Engineer: The target is a GntR family transcriptional regulator from Streptosporangiaceae.

Target sequence: MIVTVYEPAYRRLIRLIRQDIRGGKYPPGSLLPSENRLIQIHEVGRDTVRSALAVLRSTGEVVTIRGVGTKVREAYDRDDEPVTRGCRIIARMPTDEEMHKLGLTPGVPLFVIEKDGQDPVVLPADRTALLVE

Starting binder: SKSDLEILEEIVSVTFDALDDFNRKNGVDGTAVTAEKKGGRISLSVRVFRKDGTTATLADLPPDVQAEIRREVQKVLQ

A model of the two together, with the target as the first chain:
């Protein structure tokens, strides 16, 4: 039995940031240190920090907001939305207009619930649970 | 009880944890850790890739870093 793991510097940085998030140093909704500050803290290059943050954004662990910085994504309680037999459920990303109208940060997916002859119901998936009735 | 895979994965994990401060201070681009169980024996190898193109093995690391790795690995094996 053999296990080999290669960890480039950006993967090490991802792992260290995840440990800090899970350990409560950066609670949900809080601001991460700036890119310049992360460079200083971890003694890594800018490309390493940018690569690590890009992965954390793609996994939905953090969100970058223009003029604010990078935040740990909020952990919302979920509202139950009843769905019945004959509904069609689609997950997709919002348009910019939908994000603005619904007050969503980047990276929040939508549930789109379709039922015969009715207008679709559009709900943010980070705070919605679908309850099958 | 833990499987051999779980034991080896934990050995690799604690080895990376023990290397984190060294890797930060020494301009490390990447680290490879291999843990193997063969014939009831467990072996560990480390290769550190520095930004300047040099590499270091487990034996090249500072004695205190080597000792920390050995201590953490021993805790896993207990």

Analyst: Every structure and outcome here is predicted, and none is measured.

Engineer: Does changing the binder's L to A at position 8, V to F at 28, D to E at 29 and K to R at 37 improve recognition?

Analyst: No, predicted recognition worsens. Loop residue F28 gains contact with target A9 and R12, and strand residues 29 and 37 keep their backbone hydrogen bonds. But the shortened helix residue 8 loses target M1, and binder R24 loses its salt bridge to target E43. Either loss could contribute.

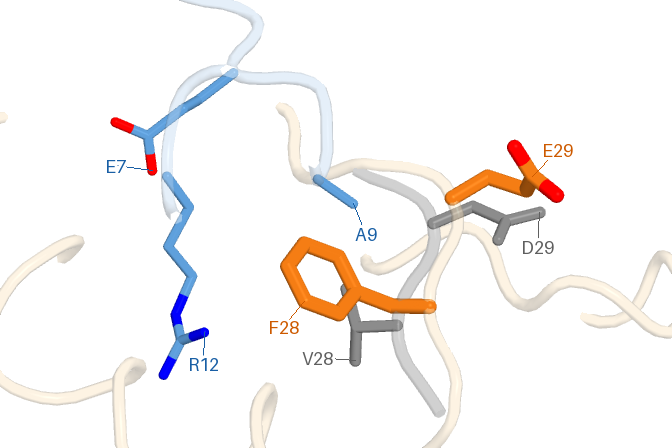
Changes at binder positions 28 and 29 near target E7, A9 and R12, with old side chains gray, new ones orange and target residues blue. Only one of the repeated predictions is pictured each time, with dashes for its possible hydrogen bonds; the text counts only contacts that most of the models share.

Engineer: Comment on whether K to A at position 51 favours binding.

Analyst: It disfavours predicted binding. This loop lysine only grazes target G45, and alanine makes no lasting contact. Binder R24 again loses target E43, suggesting an indirect cost.

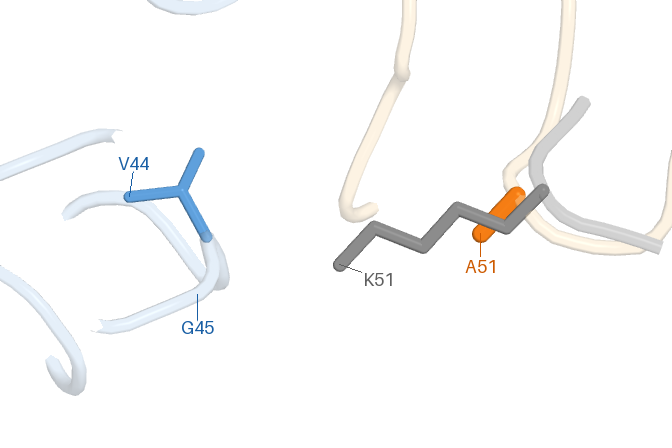
K to A at position 51, near target V44 and G45.

Engineer: True or false: L to T at position 8, D to N at 29, A to G at 32 and F to M at 49 weaken binding.

Analyst: True, predicted binding is far weaker, with no reliable docking arrangement. Threonine offers target M1 and V3 less nonpolar surface, and glycine may loosen the binder's first strand, but neither is tested alone.

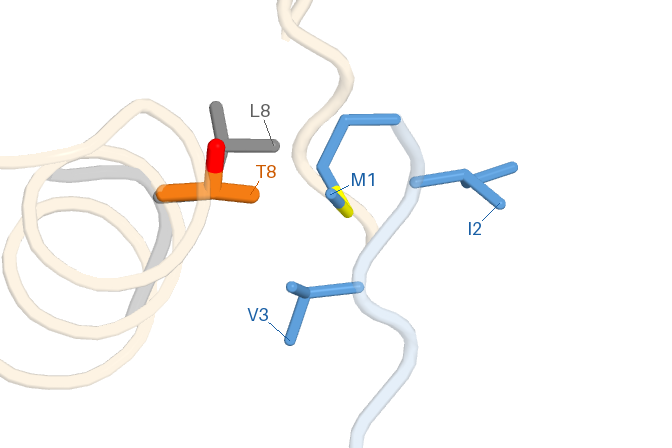
L to T at position 8, overlaid on the earlier pose near target M1, I2 and V3.

Engineer: How does binding shift with L to A at position 5 and E to M at 36?

Analyst: It shifts downward in the prediction. Helix residue 5 still meets target M1, and strand residue 36 still meets target I2. Alanine may cover M1 less well, and binder R24's salt bridge disappears again.

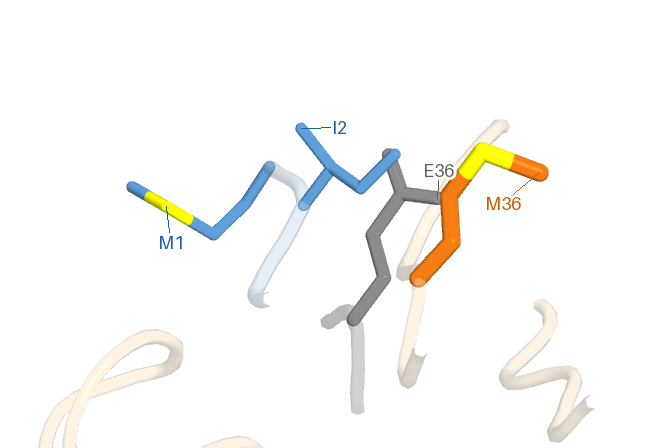
E to M at position 36, near target M1 and I2.

Engineer: Do F to Y at position 16 and N to Y at 23 improve recognition?

Analyst: No, predicted recognition worsens sharply, leaving the binder's placement uncertain. In the first helix, F16 lies against target V5 and E7, and N23 against target R12. An added hydroxyl at 16 or a bulky ring at 23 may fit poorly.

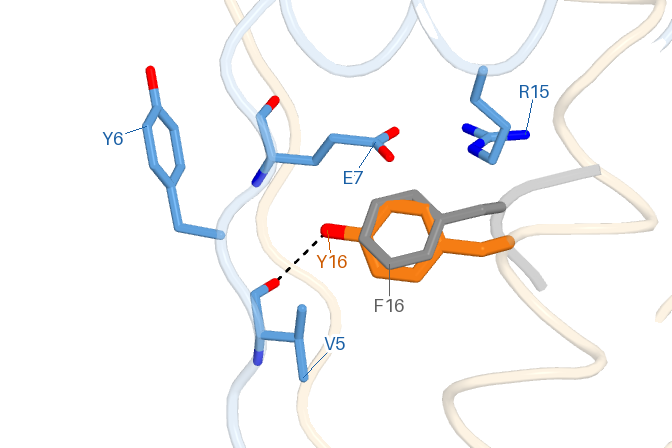
F to Y at position 16, near target V5, Y6, E7 and R15.

Engineer: Comment on E to R at position 36 alone.

Analyst: It disfavours predicted binding. Both side chains touch target I2, so the contacts don't explain the cost of this charge reversal.

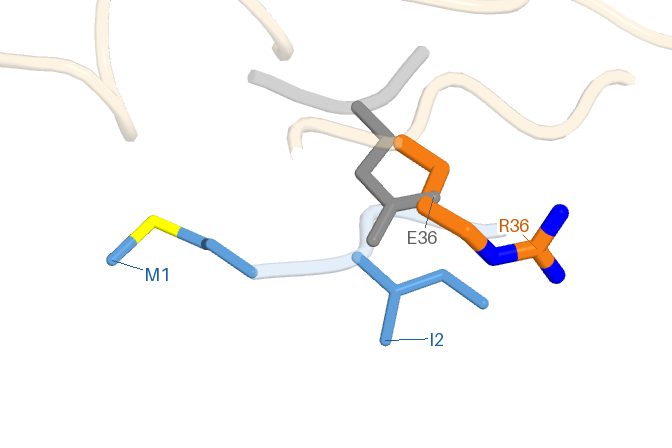
E to R at position 36, near target M1 and I2.

Engineer: True or false: F to L at position 16 with A to E at 32 weakens binding.

Analyst: False; predicted binding improves, making this the running best. L16 keeps target E7 but releases V5. On the strand, A32 only brushes target V5 and Y6, whereas the longer E32 rests against T4. The gain could come from that reach, from leucine's smaller nonpolar shape, or both.

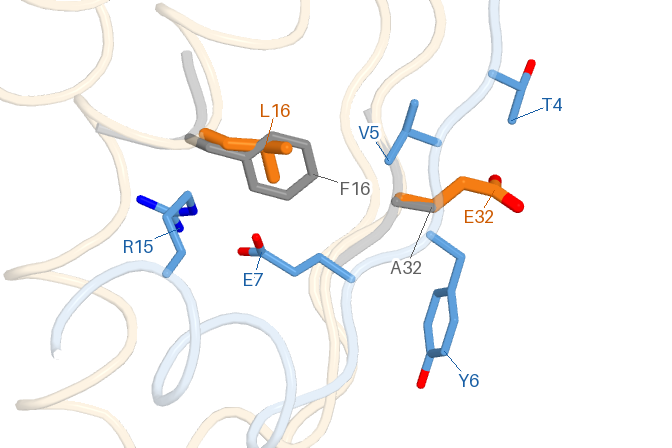
Changes at positions 16 and 32, near target T4, V5, Y6, E7 and R15.

Engineer: How does binding shift with A to L at position 35?

Analyst: Predicted binding shifts upward, and leucine is carried forward. The backbone bond to target V3 persists. Binder D4 gains target M1 and V28 gains a backbone hydrogen bond to target R12, while binder E9 and V12 lose V3, and T34 loses I2. The larger side chain seems to resettle the interface.

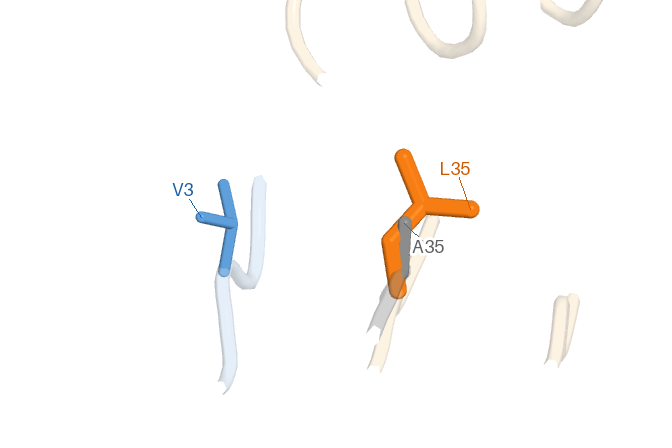
A to L at position 35, near target V3.

Engineer: Do L to T at position 16 and K to R at 25 improve recognition?

Analyst: No, predicted recognition falls steeply, and docking becomes uncertain. Threonine is shorter and more polar than the leucine against target E7, and suits helices less. K25 only skims target E43, so position 16 is the likelier cause, though unproven.

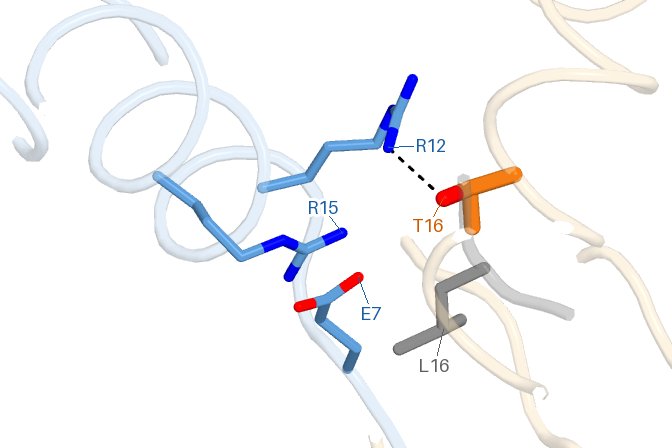
L to T at position 16, near target E7, R12 and R15.

Engineer: Comment on K to S at position 25, V to A at 33, T to I at 34 and K to L at 37.

Analyst: They strongly disfavour predicted binding, and no dependable complex emerges. Binder V33 and K37 pair through their backbones with target V5 and M1. Alanine supports strands less well, and isoleucine lacks the hydroxyl that T34 can offer target T4. The blame may be shared.

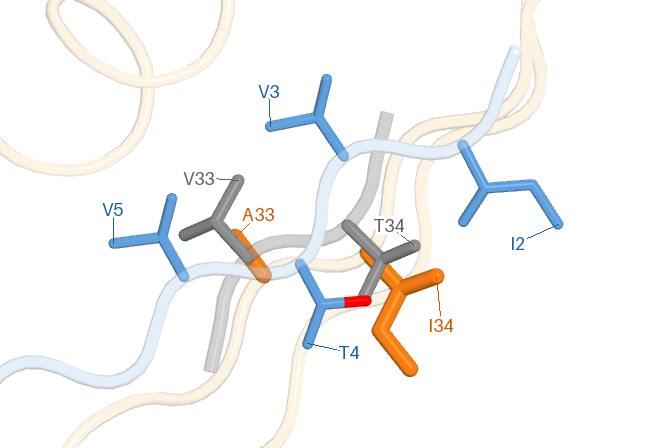
Changes at positions 33 and 34, near target I2, V3, T4 and V5.

Engineer: True or false: D to H at position 29 with T to P at 31 weakens binding.

Analyst: True, predicted binding drops greatly, with no trustworthy placement. Binder D29 and T31 make backbone bonds to target A9 and E7. Proline has no amide hydrogen and distorts strands, so it plausibly breaks the pairing, although histidine may contribute.

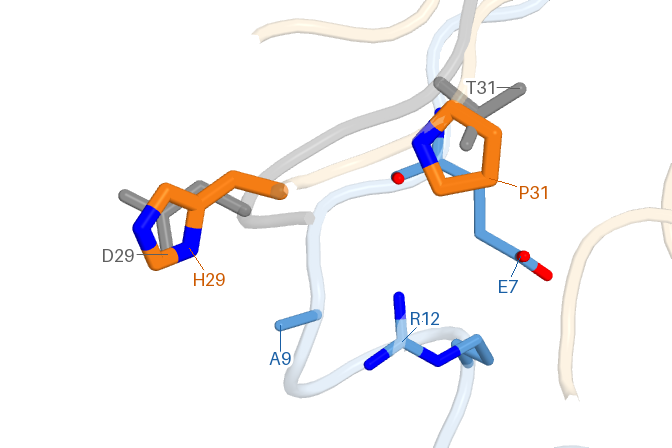
Changes at positions 29 and 31, overlaid on the earlier pose near target E7, A9 and R12.

Engineer: How does binding shift with D to H at position 4, V to A at 28, G to E at 30 and V to L at 33?

Analyst: Far downward in the prediction, with docking unresolved. Binder D4, V28 and V33 engage target M1, R12 and V5 respectively. G30 sits beside target Y6, E7 and P8, where glutamate might crowd the strand or repel E7. No single cause is isolated.

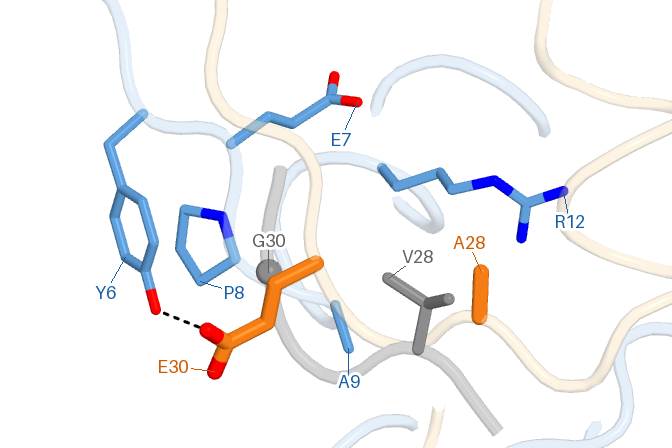
Changes at positions 28 and 30, near target Y6, E7, P8, A9 and R12.

Engineer: Do D to Q at position 17, E to L at 32, L to A at 35 and E to Q at 72 improve recognition?

Analyst: Yes, predicted recognition improves, giving a new running best. Residue 32 trades target T4 for Y6, whose ring should suit leucine. With A35 back, binder E9 and V12 regain target V3, and T34 regains I2. The gain comes despite helix residue 17 losing its salt bridge to target R15 and hydrogen bond to Q19. Position 72 makes no lasting contact either way. The credit belongs to the set.

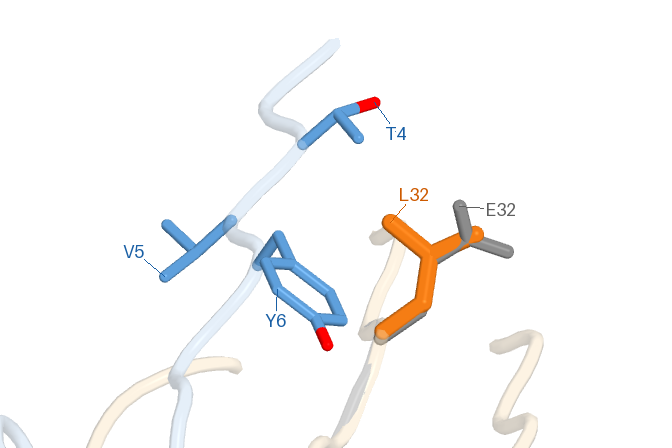
E to L at position 32, near target T4, V5 and Y6.

Engineer: Comment on N to S at position 23 with F to R at 49.

Analyst: They neither favour nor disfavour predicted binding appreciably, and are not kept. S23 still meets target R12. Second-strand residue 49 loses target Y6, while binder L32 adds target T4, perhaps compensating.

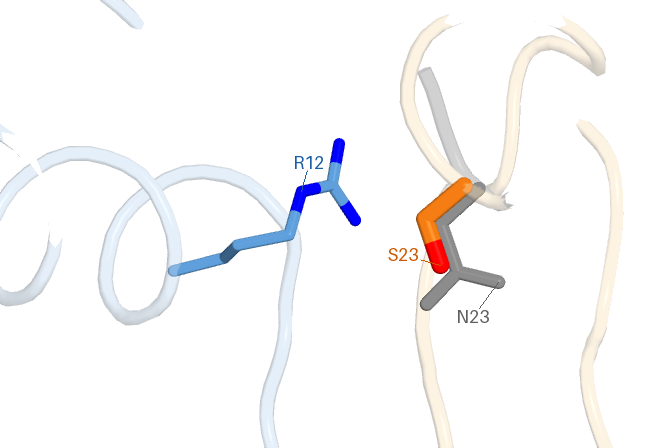
N to S at position 23, near target R12.

Engineer: True or false: F to I at position 49 weakens binding.

Analyst: False; predicted binding is about equal, so the running best stays. Isoleucine hardly reaches target Y6, and binder L32 again adds T4. The ring at 49 appears dispensable here.

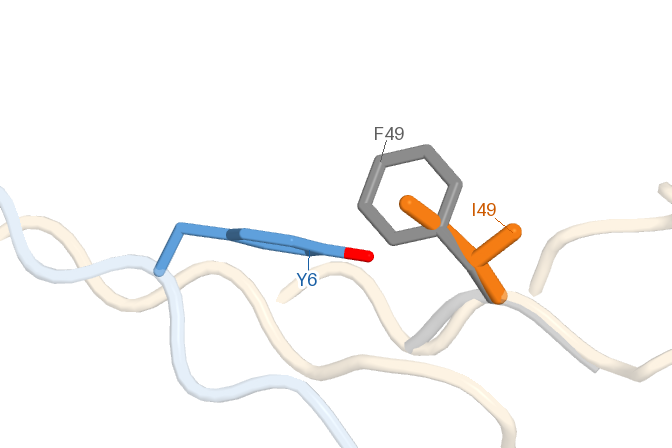
F to I at position 49, near target Y6.

Engineer: How does binding shift with L to E at position 16, Q to D at 17, T to L at 31 and L to K at 32?

Analyst: Predicted binding plunges, with no credible docking. E16 would put a negative charge beside target E7, K32 replaces the leucine against target Y6, and L31 removes a strand-friendly threonine. Any of these could matter.

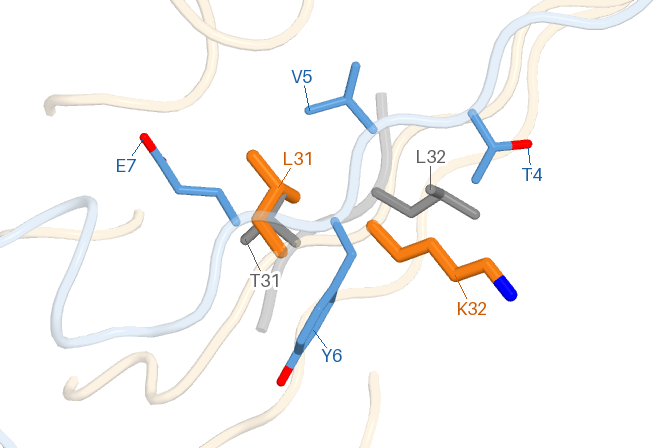
Changes at positions 31 and 32, near target T4, V5, Y6 and E7.

Engineer: Which design is best overall?

Analyst: The variant carrying L16, Q17, L32 and Q72, with position 35 back to alanine. Its modelled interface is confident, and its predicted binding is far better than the start's.

Final binder: SKSDLEILEEIVSVTLQALDDFNRKNGVDGTLVTAEKKGGRISLSVRVFRKDGTTATLADLPPDVQAEIRRQVQKVLQ

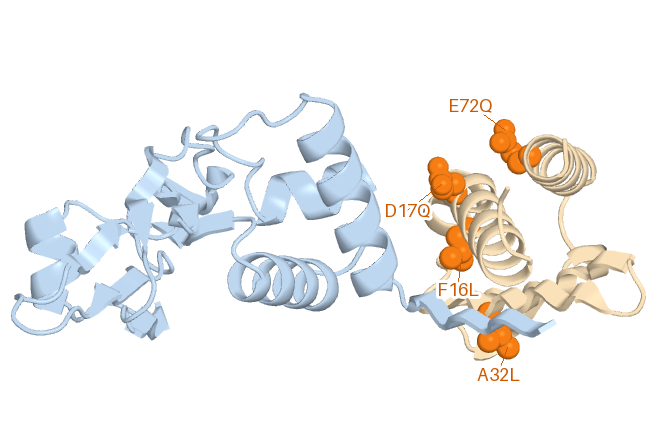
The final complex, with target pale blue, binder pale orange and side chains that differ from the start as orange spheres.

Engineer: What does this target want from a binder?

Analyst: The predictions favour a strand whose positions 29, 31, 33, 35 and 37 pair with the backbone of target A9, E7, V5, V3 and M1. They favour strand-forming T31, V33 and T34, glutamate at 36, and leucine at 32 against target Y6. Alanine and leucine each serve at 35, depending on context.

On the helix, they favour nonpolar L5, L8 and V12 over target M1, V3 and V5, leucine at 16, and salt bridges from binder D20 to target R15 and binder R24 to target E43. Position 49 is tolerant.

They argue against arginine at 36 and alanine at 51. Less certainly, since these come only in combinations, they argue against polar residues at 16, smaller ones at 5 or 8, glutamate at 30 and proline in the pairing strand.